The binder covered a mostly helical surface of a YpoC-like domain-containing protein from Metabacillus, where exposed hydrophobic side chains lay among charged ones. It was a 71-residue minibinder that met this surface with two helices.

Target sequence: MPNKLQKIPAAFLFPPFDKECEGFITFNETSQLVEVLQDEPFYYDIFFNLNQASSYKPWETPTFVLQEIFEVQRSLIDQIKEGFRSRKPNKDLLIKLLSLFIICLFWLNKQPVKSLDIKGMEIDKLLRKPVNCEERLIFILKKPTQYHAFIQLEQLFIELEKIYVKALALKQLL

Starting binder sequence: SPGEKTRKAIPMFARLGRNLMDVYNDPDIGDSERATVAETIAEVAPTAPRMIARQAVLDAREALRRGLPPQ

The two are predicted to dock like this:
């Protein structure tokens, strides 16, 4: 049964997140959150951009949603490391890892991702972020599928999870 | 199935518990912060089954509140 096919807004079509053609998204309400994010990490952010009346906004109650995403990224990092060890890095997995970092970063700050243009993200205004986060993301975005970009992204995830756990521990996310 | 959801959630909460203990043991936080972390640990550890139930509710809300047809 077909779901509504909608055009992905231009704000989400910046390299490396763009599609070869103009991208389309289908909103499928039957899937669990983790399954949805594995298909399209920016699913909820895109839906909100297209329909601000949407009722579910994971960034409003990010506790435990972020915990699930941190489990997903650990598995993804293991697969990416195996790809590098076998000299067959998977570019799609690397872009997915980067996408998951971006949603975790913004949702930790109780905000949706509004744009994938790095300058338009306003990372410098986020209260909870890794040190030098914008500069480190710009470095990754220059060559996002290179090994050194992956190492930086892995470190960013480690730091972001520590920030999340500390904020949760200090009752700052409730 | 409830058994499957419980099995999937237990490792996640165990890791969260270990990570919270690392915050508690951080020598650089102040005494007031350490006391708050101890409270959080006490609340999160006994509420693991409640967190599983809350996730199920959030998943159901998400399906209904996206403005999409019911499943």
């Amino acid at each position: 049964m077909p779901n509504k096919l909608q055009k992905i807004p231009a704000a989400f079509l910046f390299p490396p997140f763009d599609k070869e053609c103009e991208g389309f998204i289908t909103f499928n309400e039957t899937s669990q959150l983790v399954e949805v994010l594995q298909d399209e990490p920016f699913y909820y952010d895109i839906f909100f951009n297209l329909n601000q009346a949407s009722s579910y906004k994971p960034w409003e109650t990010p506790t435990f949603v972020l915990q699930e995403i941190f489990e997903v990224q650990r598995s993804l990092i293991d697969q990416i490391k195996e790809g590098f060890r076998s000299r067959k890095p998977n570019k799609d997995l690397l872009i997915k890892l980067l996408s998951l970092f971006i949603i975790c970063l913004f949702w930790l700050n109780k905000q949706p991702v509004k744009s994938l243009d790095i300058k338009g993200m306003e990372i410098d205004k986020l209260l909870r972020k890794p040190v030098n986060c914008e500069e480190r993301l710009i470095f990754i975005l220059k060559k996002p599928t290179q090994y050194h970009a992956f190492i930086q992204l892995e470190q960013l995830f480690i730091e972001l999870e520590k920030i999340y756990v500390k904020a949760l521990a200090l009752k700052q996310l409730l | 199935s409830p058994g499957e959801k419980t099995r999937k959630a237990i490792p996640m909460f165990a890791r969260l518990g270990r990570n919270l203990m690392d915050v508690y043991n951080d020598p650089d936080i102040g005494d007031s912060e350490r006391a708050t972390v101890a409270e959080t640990i006490a609340e999160v550890a006994p509420t693991a089954p409640r967190m599983i139930a809350r996730q199920a509710v959030l998943d159901a809300r998400e399906a209904l509140r996206r403005g999409l047809p019911p499943q």

All structures and outcomes were computed, and statements about binding reflect the quality of a predicted interface, untested by experiment. Replacements were always made in the binder, and each design was built on and compared with the current lead, initially the starting sequence.

The first design combined T36I, P49A and M51R in the second helix. T36 had rested against target L170 and K171, while P49 and M51 had no stable partners. The design was predicted to bind better and became the current lead. In a shifted pose, I36 kept the threonine's contacts, binder R51 and T47 reached target F64, and binder L20 met target L168. Wider coverage of hydrophobic surface may have helped, although no replacement could be credited individually.

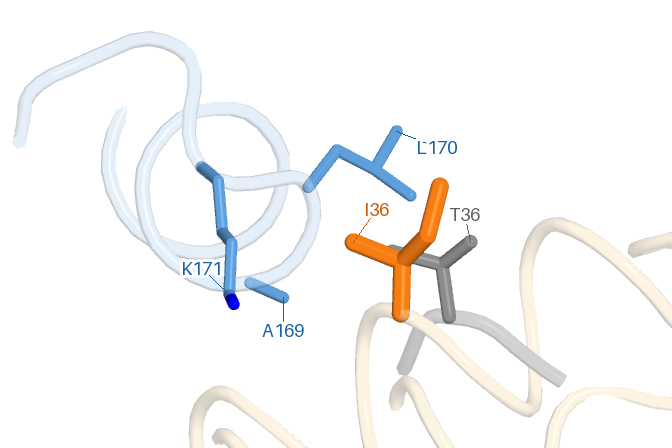
T36I beside target A169, L170 and K171, with the old side chain gray, the new one orange and target residues blue. Only one of the repeated predictions is pictured each time, with dashes for its possible hydrogen bonds; the text follows the consensus of the predictions, so the two can differ.

S32E altered a second-helix serine that made no lasting contact with the target. Predicted binding was essentially unchanged, and the serine stayed. The glutamate found no partner either.

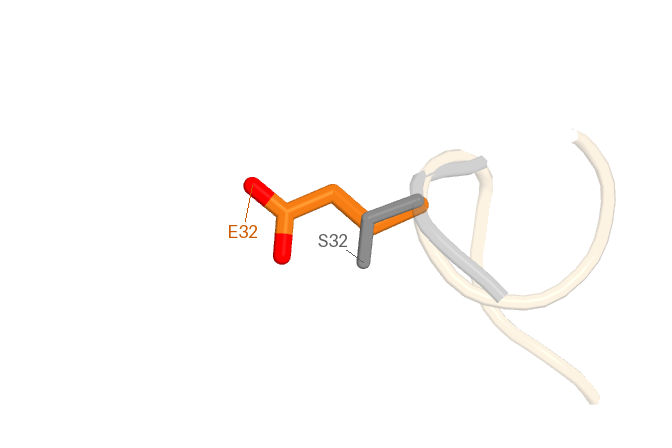
S32E, with no target residue near enough to draw.

F13M, N19L and T40Y came next. F13 had touched target F64 and N19 target V165, while T40 lay against target L168 and A169 and hydrogen-bonded to the A169 backbone. This design was predicted to bind worse and was set aside. It docked differently, with M13 at target R74, L19 at target I158, E159 and K162, and Y40 against target E161, Y164 and V165, hydrogen-bonding to E161. The tyrosine may have been too large for the threonine's site, though the other replacements could also have contributed.

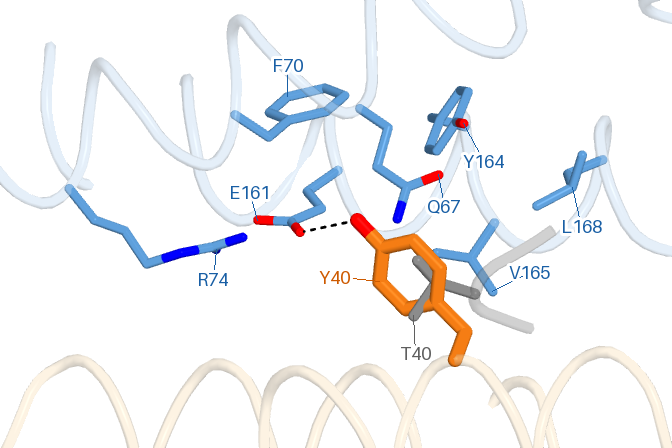
T40Y with target Q67, F70, R74, E161, Y164, V165 and L168, the old binder overlaid on the new pose.

N19D and E43Q replaced the asparagine on target V165 and a glutamate salt-bridged to target K171. The pair was predicted to bind far worse and was dropped. D19 still touched V165 but brought a negative charge near target E161, and Q43 only grazed K171. Binder F13 and L16 lost target F64, and binder K5 lost a salt bridge to target E35. Repulsion from E161 was a plausible cause, confounded here with the change at position 43.

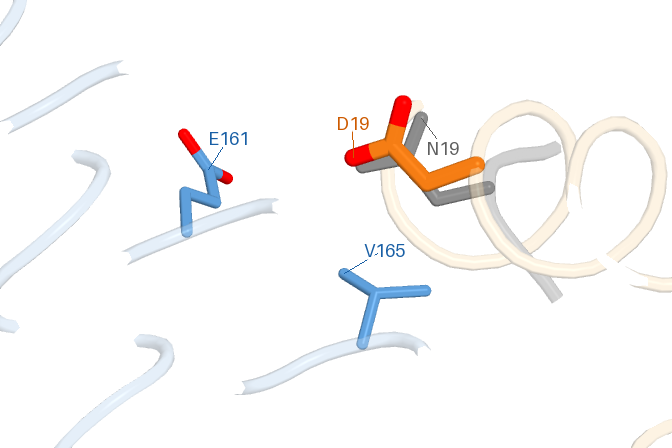
N19D beside target E161 and V165.

Another design carried M12P, V37E and E39R. M12 had lain across target Q67, E68 and E71, V37 had touched target A169, and E39 had paired with target K171. It was predicted to bind far worse and was discarded. No reliable pose emerged. Proline could have disturbed the first helix, glutamate put a charge at a nonpolar contact, and arginine may have been repelled by K171.

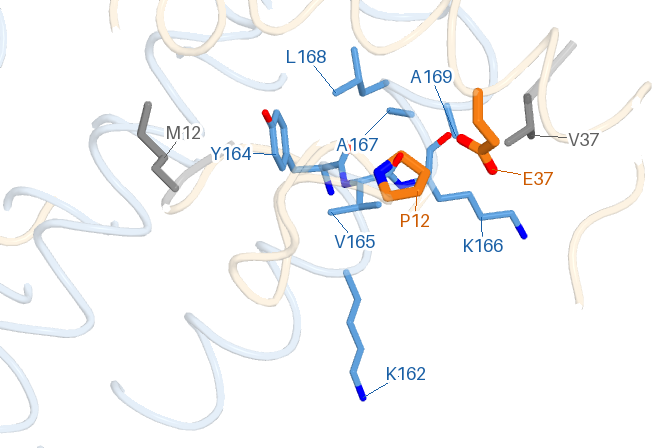
M12P and V37E overlaid on the earlier design's pose, with target K162, Y164, V165, K166, A167, L168 and A169.

I29L changed a loop residue with no consistent target contact. The design was predicted to bind about as well as the current lead, which was retained. Leucine likewise stayed clear of the interface.

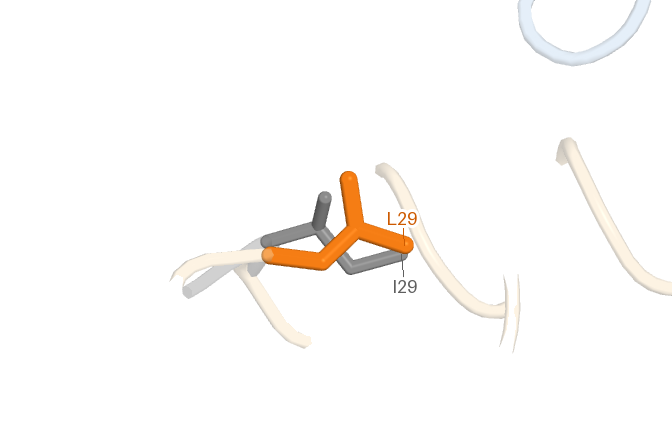
I29L, with no target residue within drawing range.

N19S, V37S and R51I replaced residues touching target V165, A169 and F64, respectively. Predicted binding remained comparable, and the current lead stood. S19 and I51 kept the same partners, while S37 only brushed target A169 and L170. Binder V23 gained target V165, and binder L20 and T40 lost target L168. A small neutral residue thus seemed acceptable at position 19, although opposing effects might have cancelled.

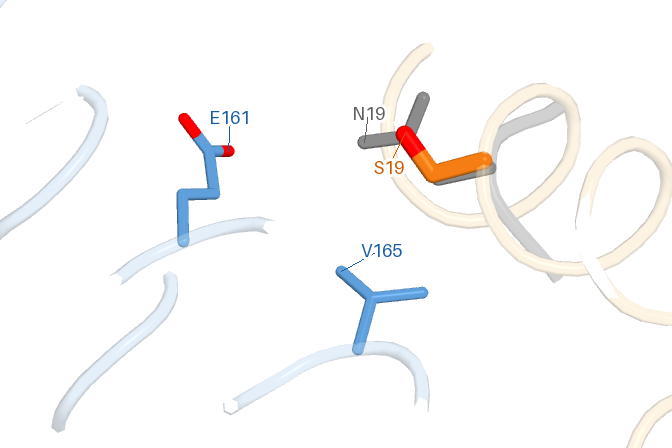
N19S beside target E161 and V165.

L16F and N19E both lay in the first helix, where L16 had contacted target F64, Q67 and L168, and N19 target V165. The resulting design was predicted to bind far worse and was not kept. The pose shifted, placing F16 against target E161, Y164 and V165 and pulling binder M12 off target E68 and E71. E19 remained on V165. The ring may have fitted the leucine's site poorly, and an acid at position 19 had again accompanied a large predicted loss.

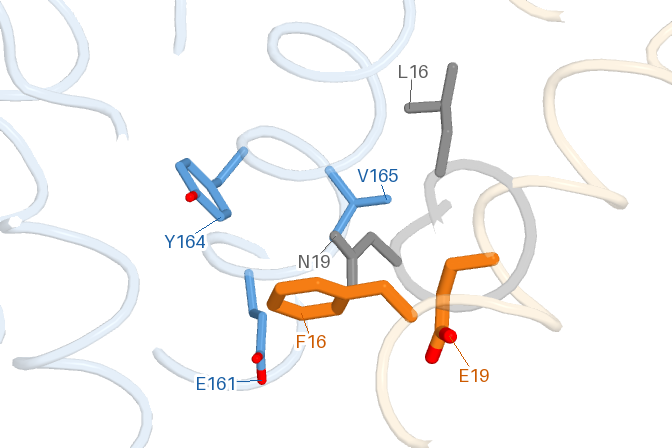
L16F and N19E with target E161, Y164 and V165, the old binder overlaid on the new pose.

R66Q removed a charge from a second-helix position without a steady partner. It made no appreciable difference to predicted binding and was not adopted. The glutamine also left the target untouched.

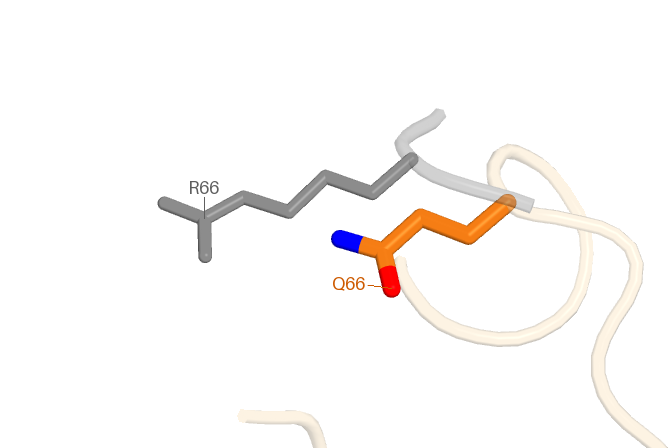
R66Q, with no target residue close enough to show.

P11R and R61E changed one residue in each helix, neither in sustained contact with the target. This design was predicted to bind better and became the current lead. Neither new side chain engaged the target, and binder L20 lost target L168, so the contacts did not explain the gain. Removing a helical proline may have steadied the binder, but that effect was not separated from R61E.

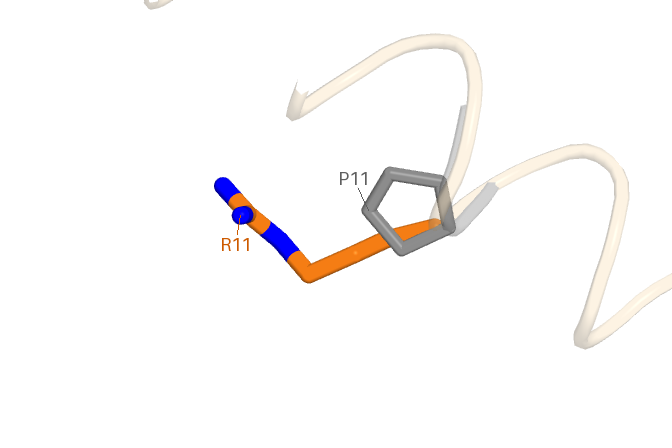
P11R, with no target residue near enough to draw.

K5Y, F13M and L20W were introduced together. K5 had only skimmed target E35, whereas F13 sat on target F64 and L20 on target A169. The combination was predicted to bind far worse and was rejected. The complex could not be modelled with confidence. Tryptophan may have crowded the site at A169, or methionine may have been a poor substitute for the aromatic contact with F64.

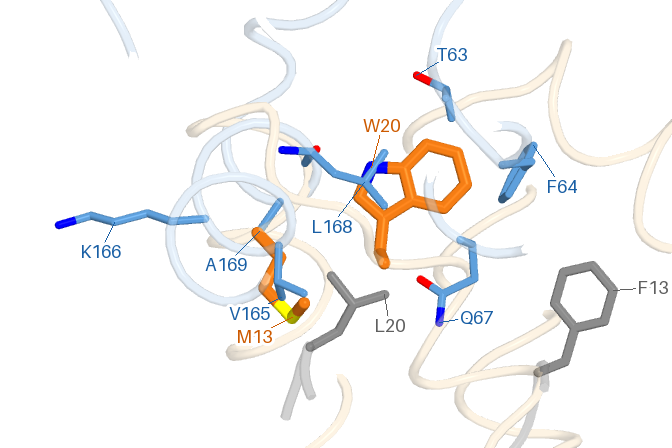
L20W and F13M overlaid on the earlier design's pose, with target T63, F64, Q67, V165, K166, L168 and A169.

P46A replaced a second-helix proline that had no regular target contact. The design was predicted to bind better and took over as the current lead. A46 had no partner either, but binder E39 now packed against target K171 in addition to forming its salt bridge. Alanine restores the backbone hydrogen-bond donor that proline lacks, so a more regular helix was a likely explanation.

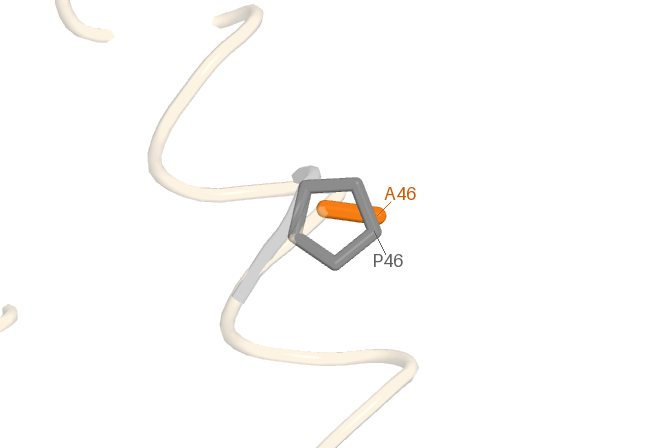
P46A, with no target residue within drawing range.

R51F exchanged the arginine lying against target F64 for an aromatic residue. This single replacement was predicted to bind far worse, and arginine was retained. F51 made no stable target contact, and binder V44 and T47 also lost F64. Since isoleucine had preserved the contact in an earlier combination, the rigid ring's shape was a likelier problem than the missing charge.

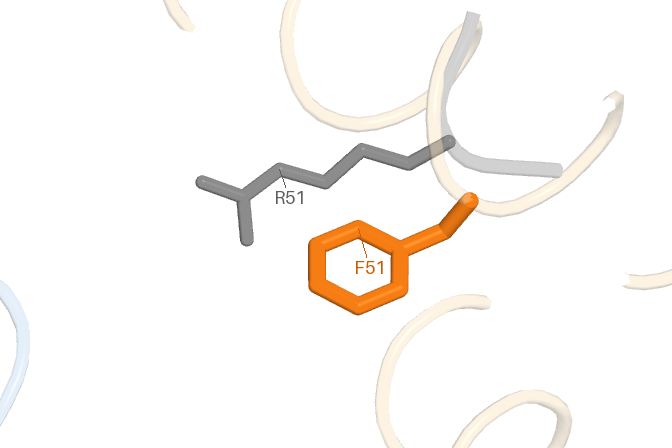
R51F, with the old binder overlaid on the new pose and no target residue close enough to show.

L20I swapped the leucine on target A169 for its isomer. Predicted binding held level, and the leucine stayed. I20 touched target L168 instead, and binder V37 gained target L170, suggesting that a similarly sized aliphatic residue could serve here.

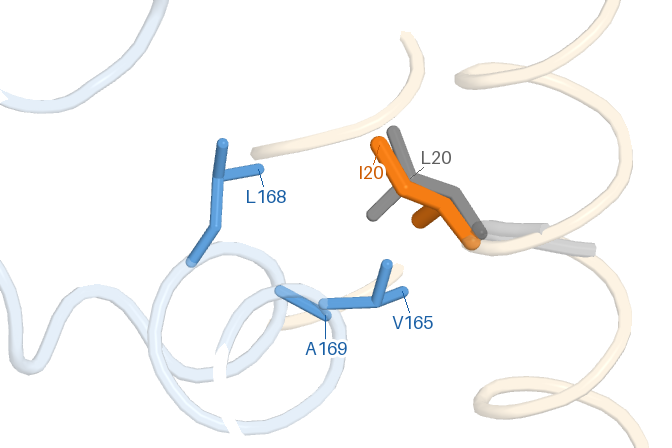
L20I beside target V165, L168 and A169.

E43I replaced a glutamate salt-bridged to target K171. The design was predicted to bind much like the current lead and was not carried forward. I43 packed against target L174, and binder T40 gained a hydrogen bond to the backbone of target L168, perhaps offsetting the lost bridge. This result made N19D the stronger suspect in the earlier N19D and E43Q pair.

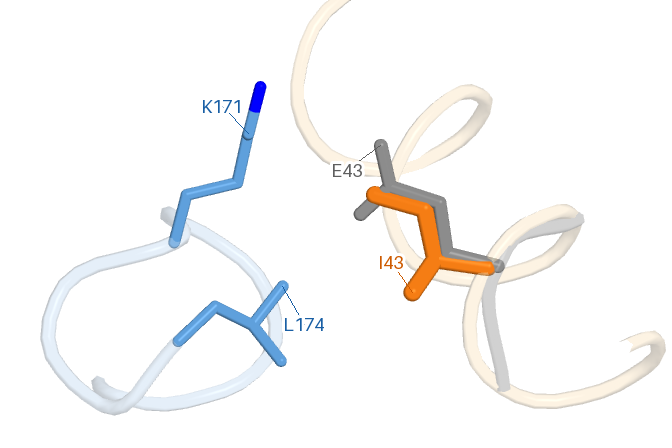
E43I beside target K171 and L174.

V23A, E43Y and T47Q followed. V23 had touched target V165 and A169, E43 had paired with target K171, and T47 had met target F64. Predicted binding was again similar, leaving the current lead in place. A23 scarcely reached A169, Y43 lay against target F64 and L174, and Q47 kept F64. The tyrosine's packing may have compensated for the contacts given up.

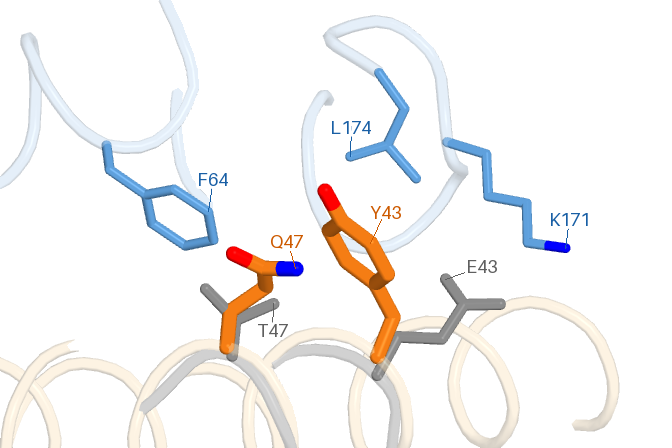
E43Y and T47Q beside target F64, K171 and L174.

E33D and T40D introduced two aspartates. E33 had rested on target L170, and T40 had packed against target L168 and A169 while hydrogen-bonding to the A169 backbone. The design was predicted to bind far worse and was dropped. It yielded no dependable pose. A carboxylate at position 40 would probably be unfavorable beside nonpolar side chains and backbone carbonyls, though E33D could have shared responsibility.

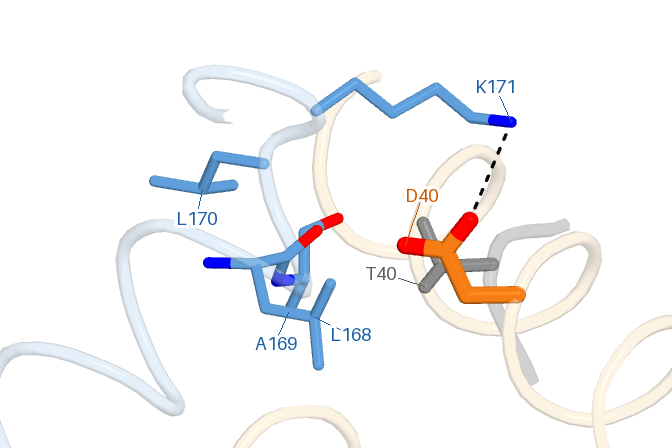
T40D with target L168, A169, L170 and K171.

The best design overall carried P11R, T36I, P46A, P49A, M51R and R61E. It had a confidently modelled interface and was predicted to bind far better than the starting binder.

Final binder sequence: SPGEKTRKAIRMFARLGRNLMDVYNDPDIGDSERAIVAETIAEVAATAARRIARQAVLDAEEALRRGLPPQ

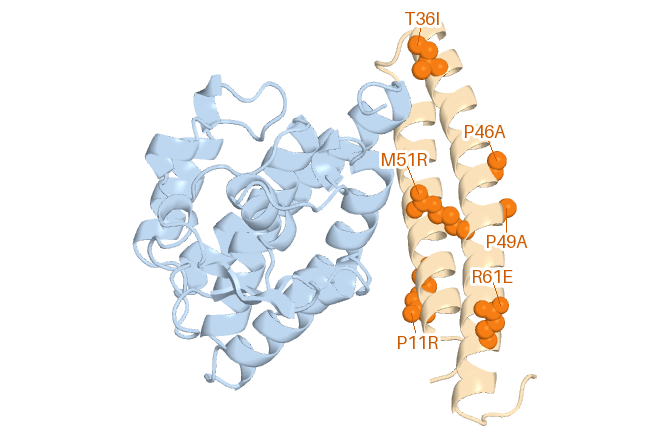
The final complex, with the target pale blue, the binder pale orange and side chains differing from the start as orange spheres.

The predictions favored a binder that covered target F64 with F13, L16, V44, T47 and R51, and target L168 to L170 with moderately sized, mostly aliphatic residues at positions 16, 20, 36 and 37. Small, neutral T40 added a backbone hydrogen bond. At the charged margins, binder M12 and R15 engaged target E71, and binder E39 and E43 paired with target K171, although position 43 also accepted hydrophobic residues. Position 19 appeared to suit a small uncharged side chain, and each predicted gain included removal of a helical proline.

The clearest replacement to avoid was phenylalanine at position 51. Evidence from combined replacements also argued against acids at positions 19, 37 and 40, aromatic bulk at 16, 20 and 40, proline at 12, methionine at 13 and a positive charge at 39.